Side-chain substitutions in a minibinder directed at a bacterial Rieske domain

A protein surface made of strands and loops poses a mixed chemical problem: a binder must cover exposed aromatic and aliphatic side chains while accommodating the amides, histidines and backbone groups between them, which would otherwise be solvated by water. The site examined here, on a bacterial Rieske domain-containing protein, was of this kind. All structures and outcomes described below were predicted by computation, and none was measured experimentally.

Target sequence: MDHVKMAHVSEFQEERYKTITLLGRHIGIFRRDDGSFFAVEISCKHQGANLLAGYHGGTIVACPRHYWQYDLESGHCLNHESVPLRHYGVRREGDDILVTITPVD

Starting minibinder, 87 residues: QSEWQREVLRELRDLGLEEEYLRRNPDPDSPKEVFPPGGAPPRRFESAEESLAFLERQIEIWARFGPPMEKMKRIYERLLEHVRELQ

Structure prediction before any mutation:
Amino acid sequence: MDHVKMAHVSEFQEERYKTITLLGRHIGIFRRDDGSFFAVEISCKHQGANLLAGYHGGTIVACPRHYWQYDLESGHCLNHESVPLRHYGVRREGDDILVTITPVD
Amino acid sequence: QSEWQREVLRELRDLGLEEEYLRRNPDPDSPKEVFPPGGAPPRRFESAEESLAFLERQIEIWARFGPPMEKMKRIYERLLEHVRELQ
């Protein structure tokens, strides 16, 4: 599975996340409180809206269009029947943050 | 329409959710078929108890968003109260 450098740890000092587009998919890279990272789809499964433009409550987001709720860490939709958001593998090489080019779940 | 229903619809109108709510909830007095605004339950509930549990959990989640979603939390609280009264 190929990884691509998509971020540097210095980008997460003020911001807790960075958004990227990878092969036409919108992905968020998130820093956890412990300094580890995860990467997850950020397009709502309902109509593709940007989940990060919505409302934030910890790791839970609500889509700005129809308020579908997702736990970004698990990927599960909390208030509708939906396939979960897919995750991408994340690896650190020094201060570089690398992400798999396809989902790992 | 009762007074609680008019109040809920006014709040939903302010959020742009009134039309979708009315379309999904043709019978607001069926406690198994309450489809709250801003997301539908994963399926029709098996019992009123199941719908109450879903509404209670949703109120807790909406509270985590703080003031931006206080109106949504209040709407769910009114729906929970209504379903409880149907029991």

In the starting model, binder helix 3 lay against the target strands, presenting F54, Q58, I61, W62, R64 and F65. Binder residues L17, P68, M69 and M72 gathered around target Y55 and Y67, and a binder loop containing G38 and A40 reached target N79 and H80. Each variant carried one binder mutation and was compared with its parent, the best design at that point.

The first mutation, M72I, replaced a helix 4 methionine that rested against target Y67. It was expected to reduce affinity, and methionine was retained. Isoleucine still touched Y67, so the contacts alone did not explain the loss, although a β-branched side chain may have suited the helix less well.

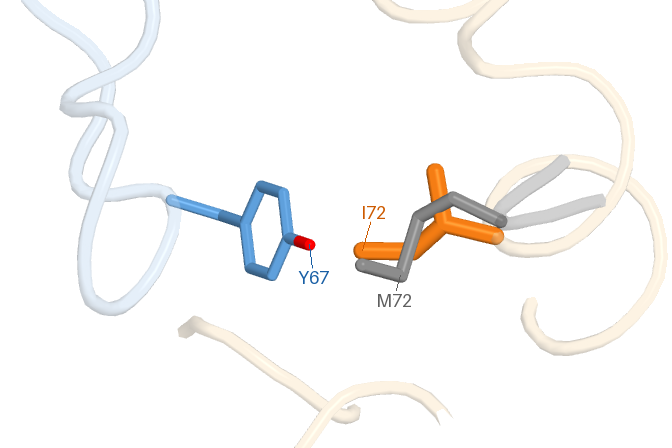
M72I beside target Y67, with the old side chain in gray, the new one in orange and the target in blue. Only one of the repeated predictions is pictured each time, with dashes for its possible hydrogen bonds; only those that persist from model to model count as bonds in the text.

F65W enlarged a helix 3 ring that contacted target Y55, H56, G57, I60, V61 and A62. The variant was expected to reduce affinity sharply and was discarded. It could not be placed reliably on the target, which suggested that the space occupied by the phenyl ring did not readily admit an indole.

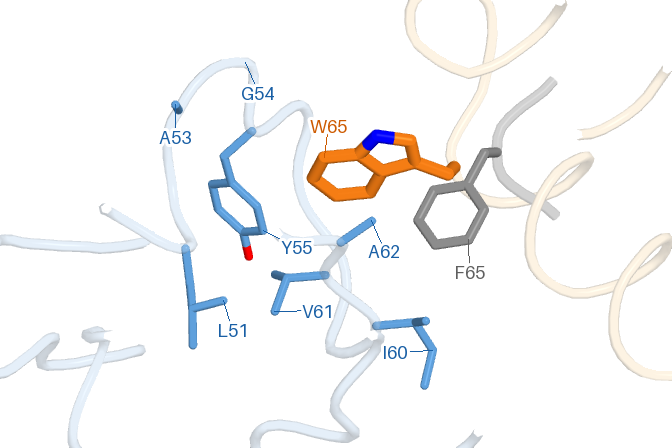
F65W with target residues including Y55, I60, V61 and A62.

F65D put a short, acidic side chain in place of the same ring, between target Y55 and A62. A large reduction in affinity was expected, and again no dependable binding geometry emerged. Aspartate probably gave up the nonpolar packing while bringing a charge that would be costly to bury.

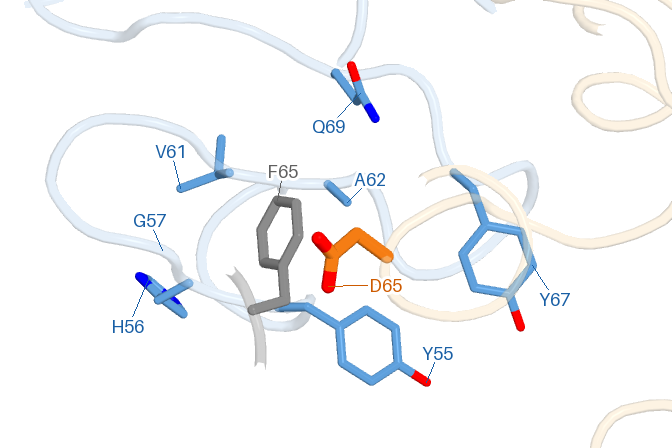
F65D superposed on the parent pose, with target residues including Y55, H56, G57, V61 and A62.

In W62Y, tyrosine replaced the helix 3 tryptophan that lay against target A62, Y67 and Q69. This exchange was expected to reduce affinity greatly, so tryptophan stayed. The modelled complex was too uncertain to assign new contacts, but a smaller ring may have been unable to span the same surface.

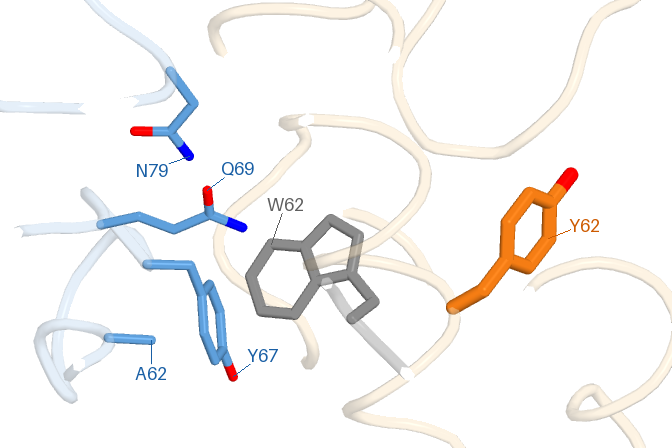
W62Y superposed on the parent pose, with target A62, Y67, Q69 and N79.

M69V shortened a binder loop residue that touched both target Y55 and Y67. It was expected to reduce affinity substantially and was not kept. No reliable pose was obtained; one possible reason was that valine lacked the reach to bridge the two tyrosines in this parent.

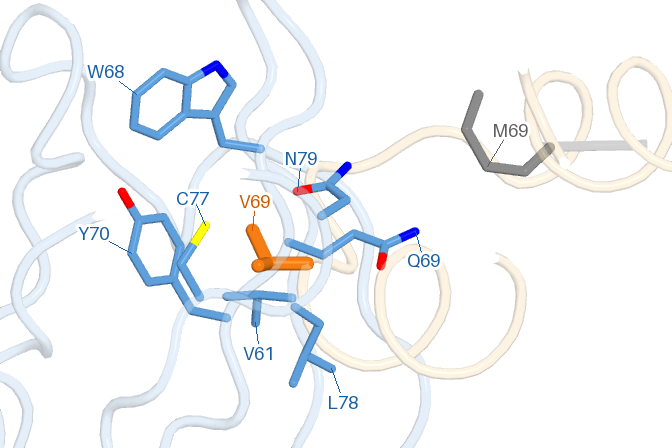
M69V superposed on the parent pose, with target residues including V61, W68, Q69 and L78.

P36V altered a binder loop proline that had no persistent contact with the target. The mutation was expected to enhance affinity greatly, and this variant became the parent. V36 packed against target N79 and H80, and its neighbours also engaged: binder P37 met target Y67 and formed a backbone hydrogen bond to H80, while binder G38 formed one to target W68. Removing the proline ring probably allowed the loop to settle along the target, so the benefit may have come as much from the backbone as from the new side chain.

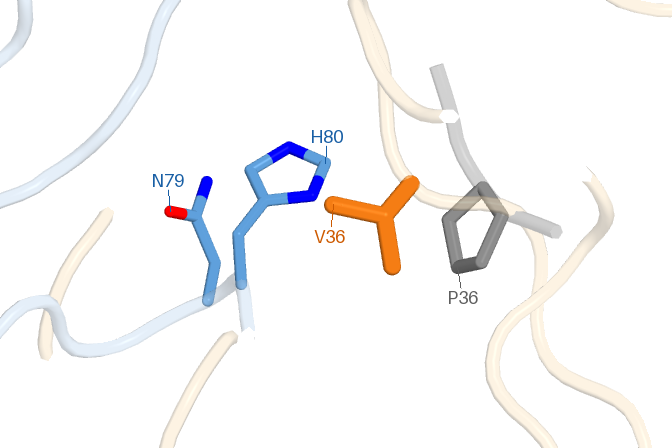
P36V with target N79 and H80.

On this new parent, I61V removed one carbon from a helix 3 residue that touched target I60, Q69 and L78. Expected affinity was essentially unchanged, and isoleucine was retained. Valine kept Q69 and L78 but lost I60, implying that this particular contact contributed little.

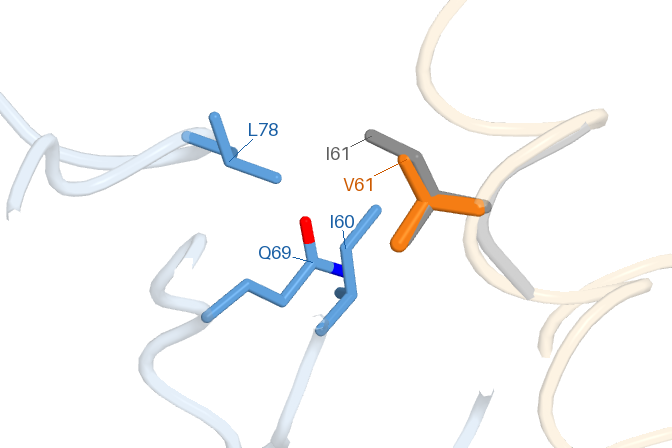
I61V with target I60, Q69 and L78.

M69L substituted leucine for the loop methionine bridging target Y55 and Y67. The variant was expected to bind about as well as the parent and was not carried forward. Leucine reached both tyrosines, apparently serving as an adequate nonpolar replacement. A salt bridge also appeared between binder R43 and target E81, without evident net benefit.

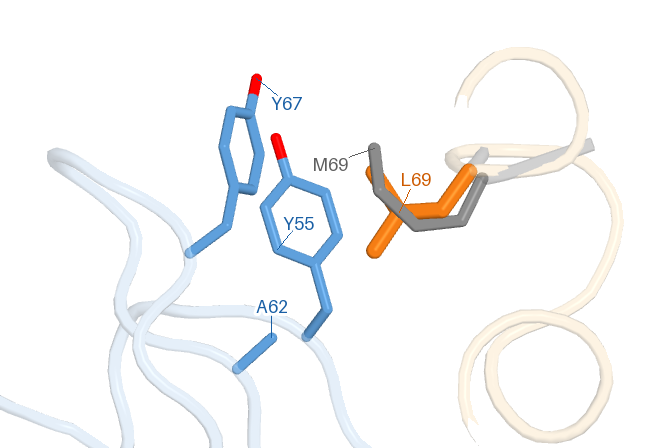
M69L with target Y55, A62 and Y67.

F65V placed a small, branched side chain where the ring had contacted target Y55 to G57 and I60 to A62. It was expected to reduce affinity markedly. Valine held on to I60, V61 and A62 but no longer reached Y55, H56 or G57. Binder P68 also left target Y55, and binder R43 and F54 left target N79. New contacts from binder L15 to target Y67 and binder W62 to target A62 did not compensate, suggesting that hydrophobicity without the right size and shape was insufficient.

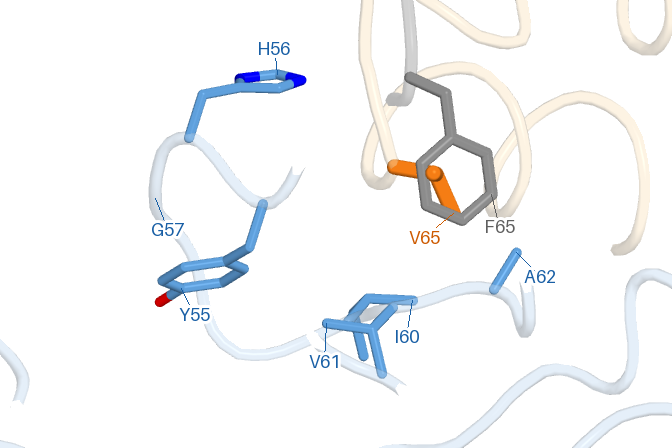
F65V with target Y55, H56, G57, I60, V61 and A62.

F65N offered a neutral amide to the same patch in place of the ring. Here too, a large reduction in affinity was expected, and phenylalanine remained. Asparagine only grazed target I60. Although binder M69 gained target A62, the hydrogen bond from binder G38 to target W68 was lost, as were the R43 and F54 contacts with target N79. The phenyl ring thus appeared to help seat distant parts of the interface.

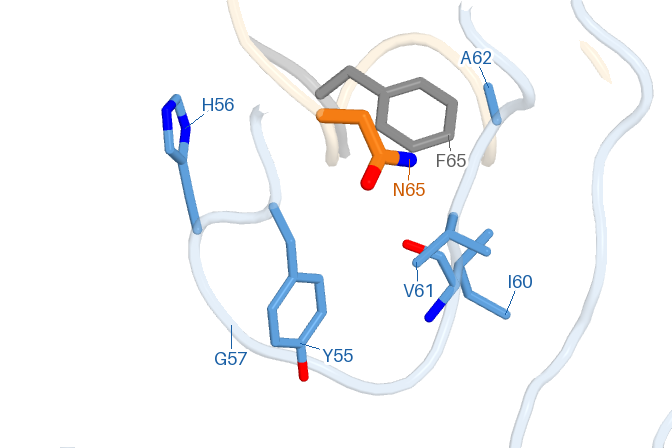
F65N with target Y55, H56, G57, I60, V61 and A62.

L17A truncated a helix 2 leucine that leaned on target Y67. The mutation was expected to reduce affinity and was rejected. Alanine made no lasting target contact, and binder V36 lost target N79, although binder G38 gained a backbone hydrogen bond to target H46. Poorer coverage of the Y67 ring was the likeliest cause.

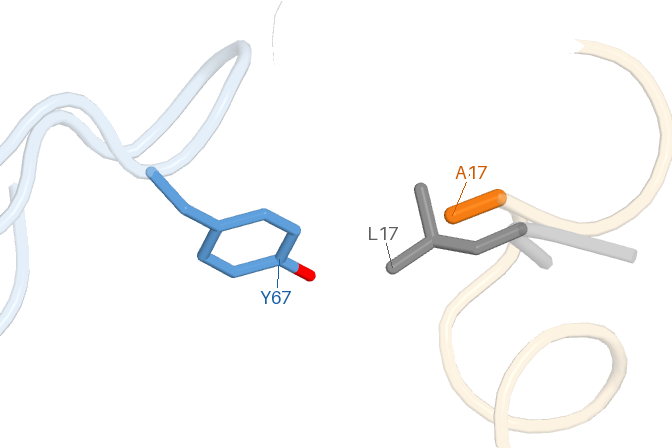
L17A with target Y67.

P37Y replaced the loop proline that packed against target Y67 and hydrogen-bonded through its backbone to H80. A steep reduction in affinity was expected. Tyrosine merely brushed target H66 and H80, and binder R43 lost its hydrogen bond to the target N79 backbone, while binder W62 gained target A62. The compact proline probably supplied a fit and a loop shape that the larger ring could not reproduce.

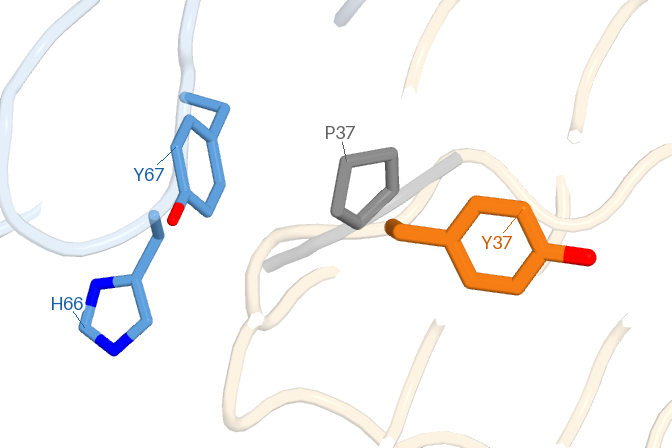
P37Y with target H66 and Y67.

I59V trimmed a helix 3 residue with no regular target partner. It was expected to leave affinity about the same, and the parent was kept. Valine likewise stayed out of the interface, consistent with a tolerated conservative change.

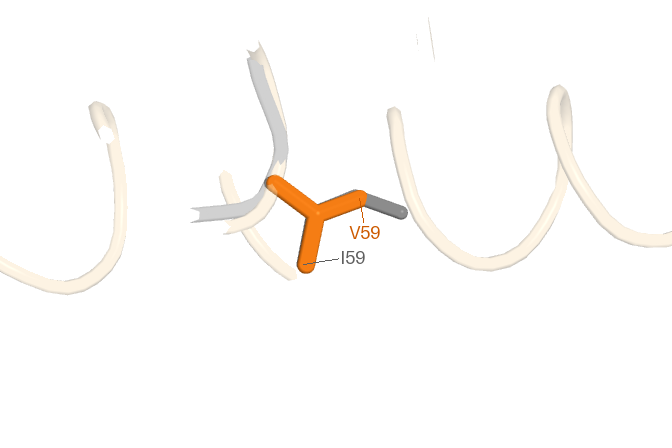
I59V, with no target residue near enough to be drawn.

P37N introduced a small polar residue in place of the proline that contacted target Y67 and H80. This variant was expected to reduce affinity, so proline was retained. Asparagine exchanged those contacts for a backbone hydrogen bond to target W68. Binder V36 and R43 lost target N79 and binder I61 lost target Q69, whereas binder A40 and W62 gained target H80 and A62, respectively. As with tyrosine, the loop may have rearranged unfavorably without proline's constraint.

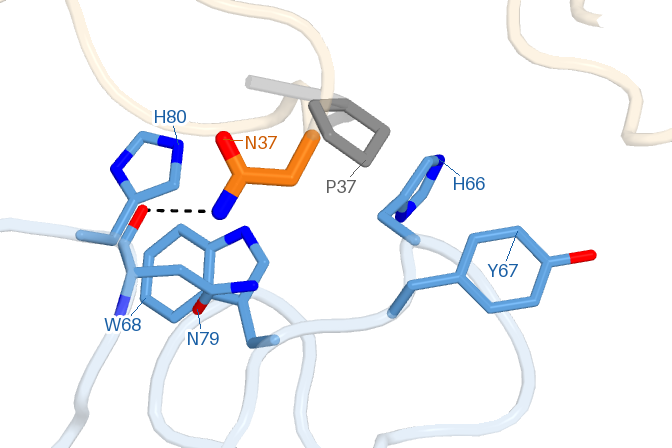
P37N with target H66, Y67, W68, N79 and H80.

R64L changed a helix 3 arginine that, in this parent, simply lay against target I60. The mutation was expected to enhance affinity and was carried forward alongside P36V. Leucine touched the same residue, so no new contact accounted for the gain. It plausibly matched the aliphatic I60 better and avoided the cost of partly desolvating a charge.

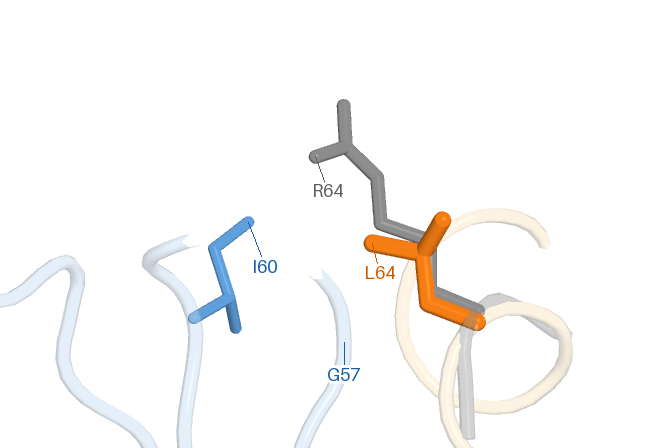
R64L with target G57 and I60.

E33Q neutralized a binder loop glutamate that made no sustained target contact. No appreciable change in affinity was expected, and the mutation was not adopted. Glutamine was equally unengaged, suggesting that this charge mattered little to the interface.

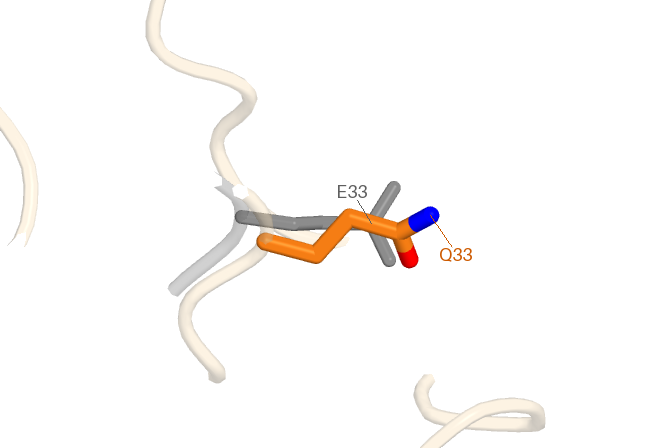
E33Q, with no target residue near enough to be drawn.

E3R reversed a charge in helix 1, also at a position without a stable target partner. Expected affinity remained comparable to that of the parent, which was retained. Arginine found no partner either, presumably because it lay too far from the site.

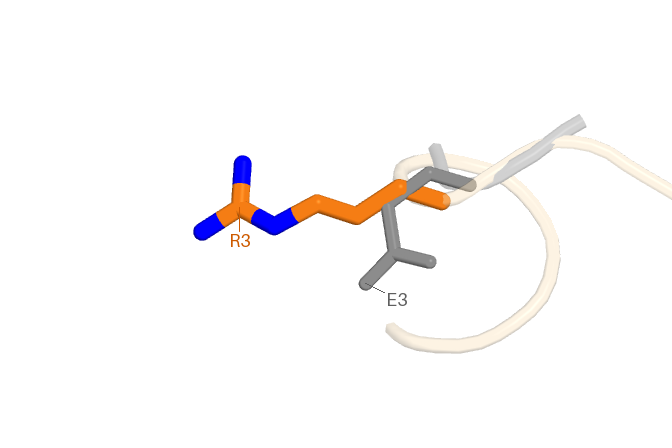
E3R, with no target residue near enough to be drawn.

M69I placed a β-branched residue at the loop position touching target Y55 and Y67. It was expected to have little effect on affinity, and methionine stayed. Isoleucine kept both tyrosine contacts; binder Q58 gained a hydrogen bond to the target L78 backbone, while binder M72 lost target Y67. Branching alone therefore seemed unlikely to explain the valine result, although valine had been tested in a different parent.

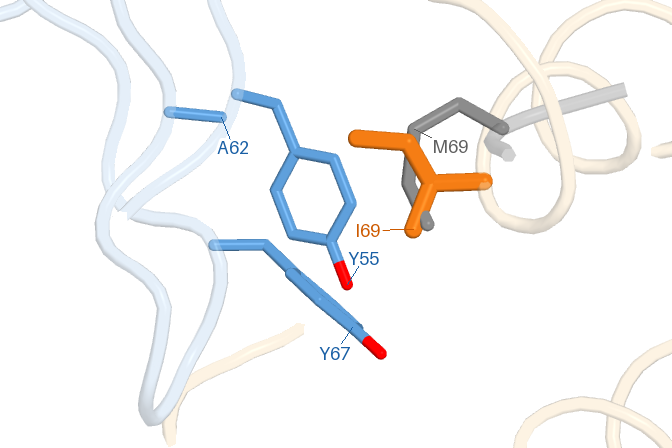
M69I with target Y55, A62 and Y67.

The best design overall carried P36V and R64L. Its interface was modelled with confidence, and the two mutations together were expected to enhance affinity greatly over the starting design.

Final sequence: QSEWQREVLRELRDLGLEEEYLRRNPDPDSPKEVFVPGGAPPRRFESAEESLAFLERQIEIWALFGPPMEKMKRIYERLLEHVRELQ

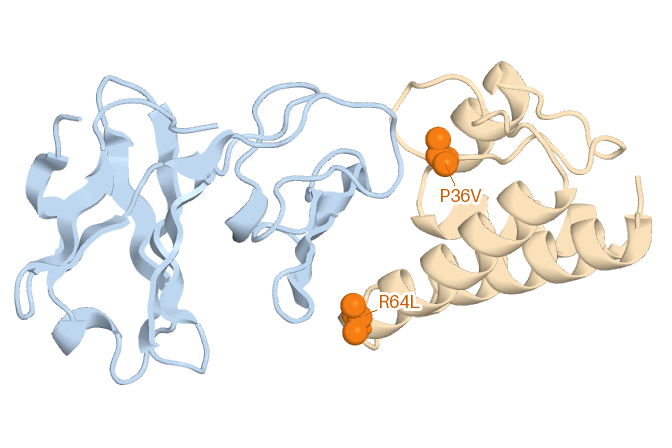
The final complex, with the target in pale blue, the binder in pale orange and the side chains changed by P36V and R64L as orange spheres.

Taken together, the predictions favored a binder anchored by two aromatic residues on helix 3: phenylalanine at position 65, covering target Y55 to G57 and I60 to A62, and tryptophan at 62, against target Y67 and Q69. Around them, the models preferred nonpolar side chains of sufficient reach: leucine at 64 on target I60, leucine at 17 and methionine at 72 on target Y67, and methionine, leucine or isoleucine at 69 between target Y55 and Y67. Position 61 accepted isoleucine or valine. In the binder loop, valine at 36 followed by proline at 37 supported packing and backbone hydrogen bonds to target H80 and W68.

The predictions disfavored larger, smaller or polar replacements for binder F65, tyrosine at 62, short side chains at 17 and 69, isoleucine at 72, and either replacement for P37. The changes tried outside the interface, at binder positions 3, 33 and 59, offered no expected gain in affinity.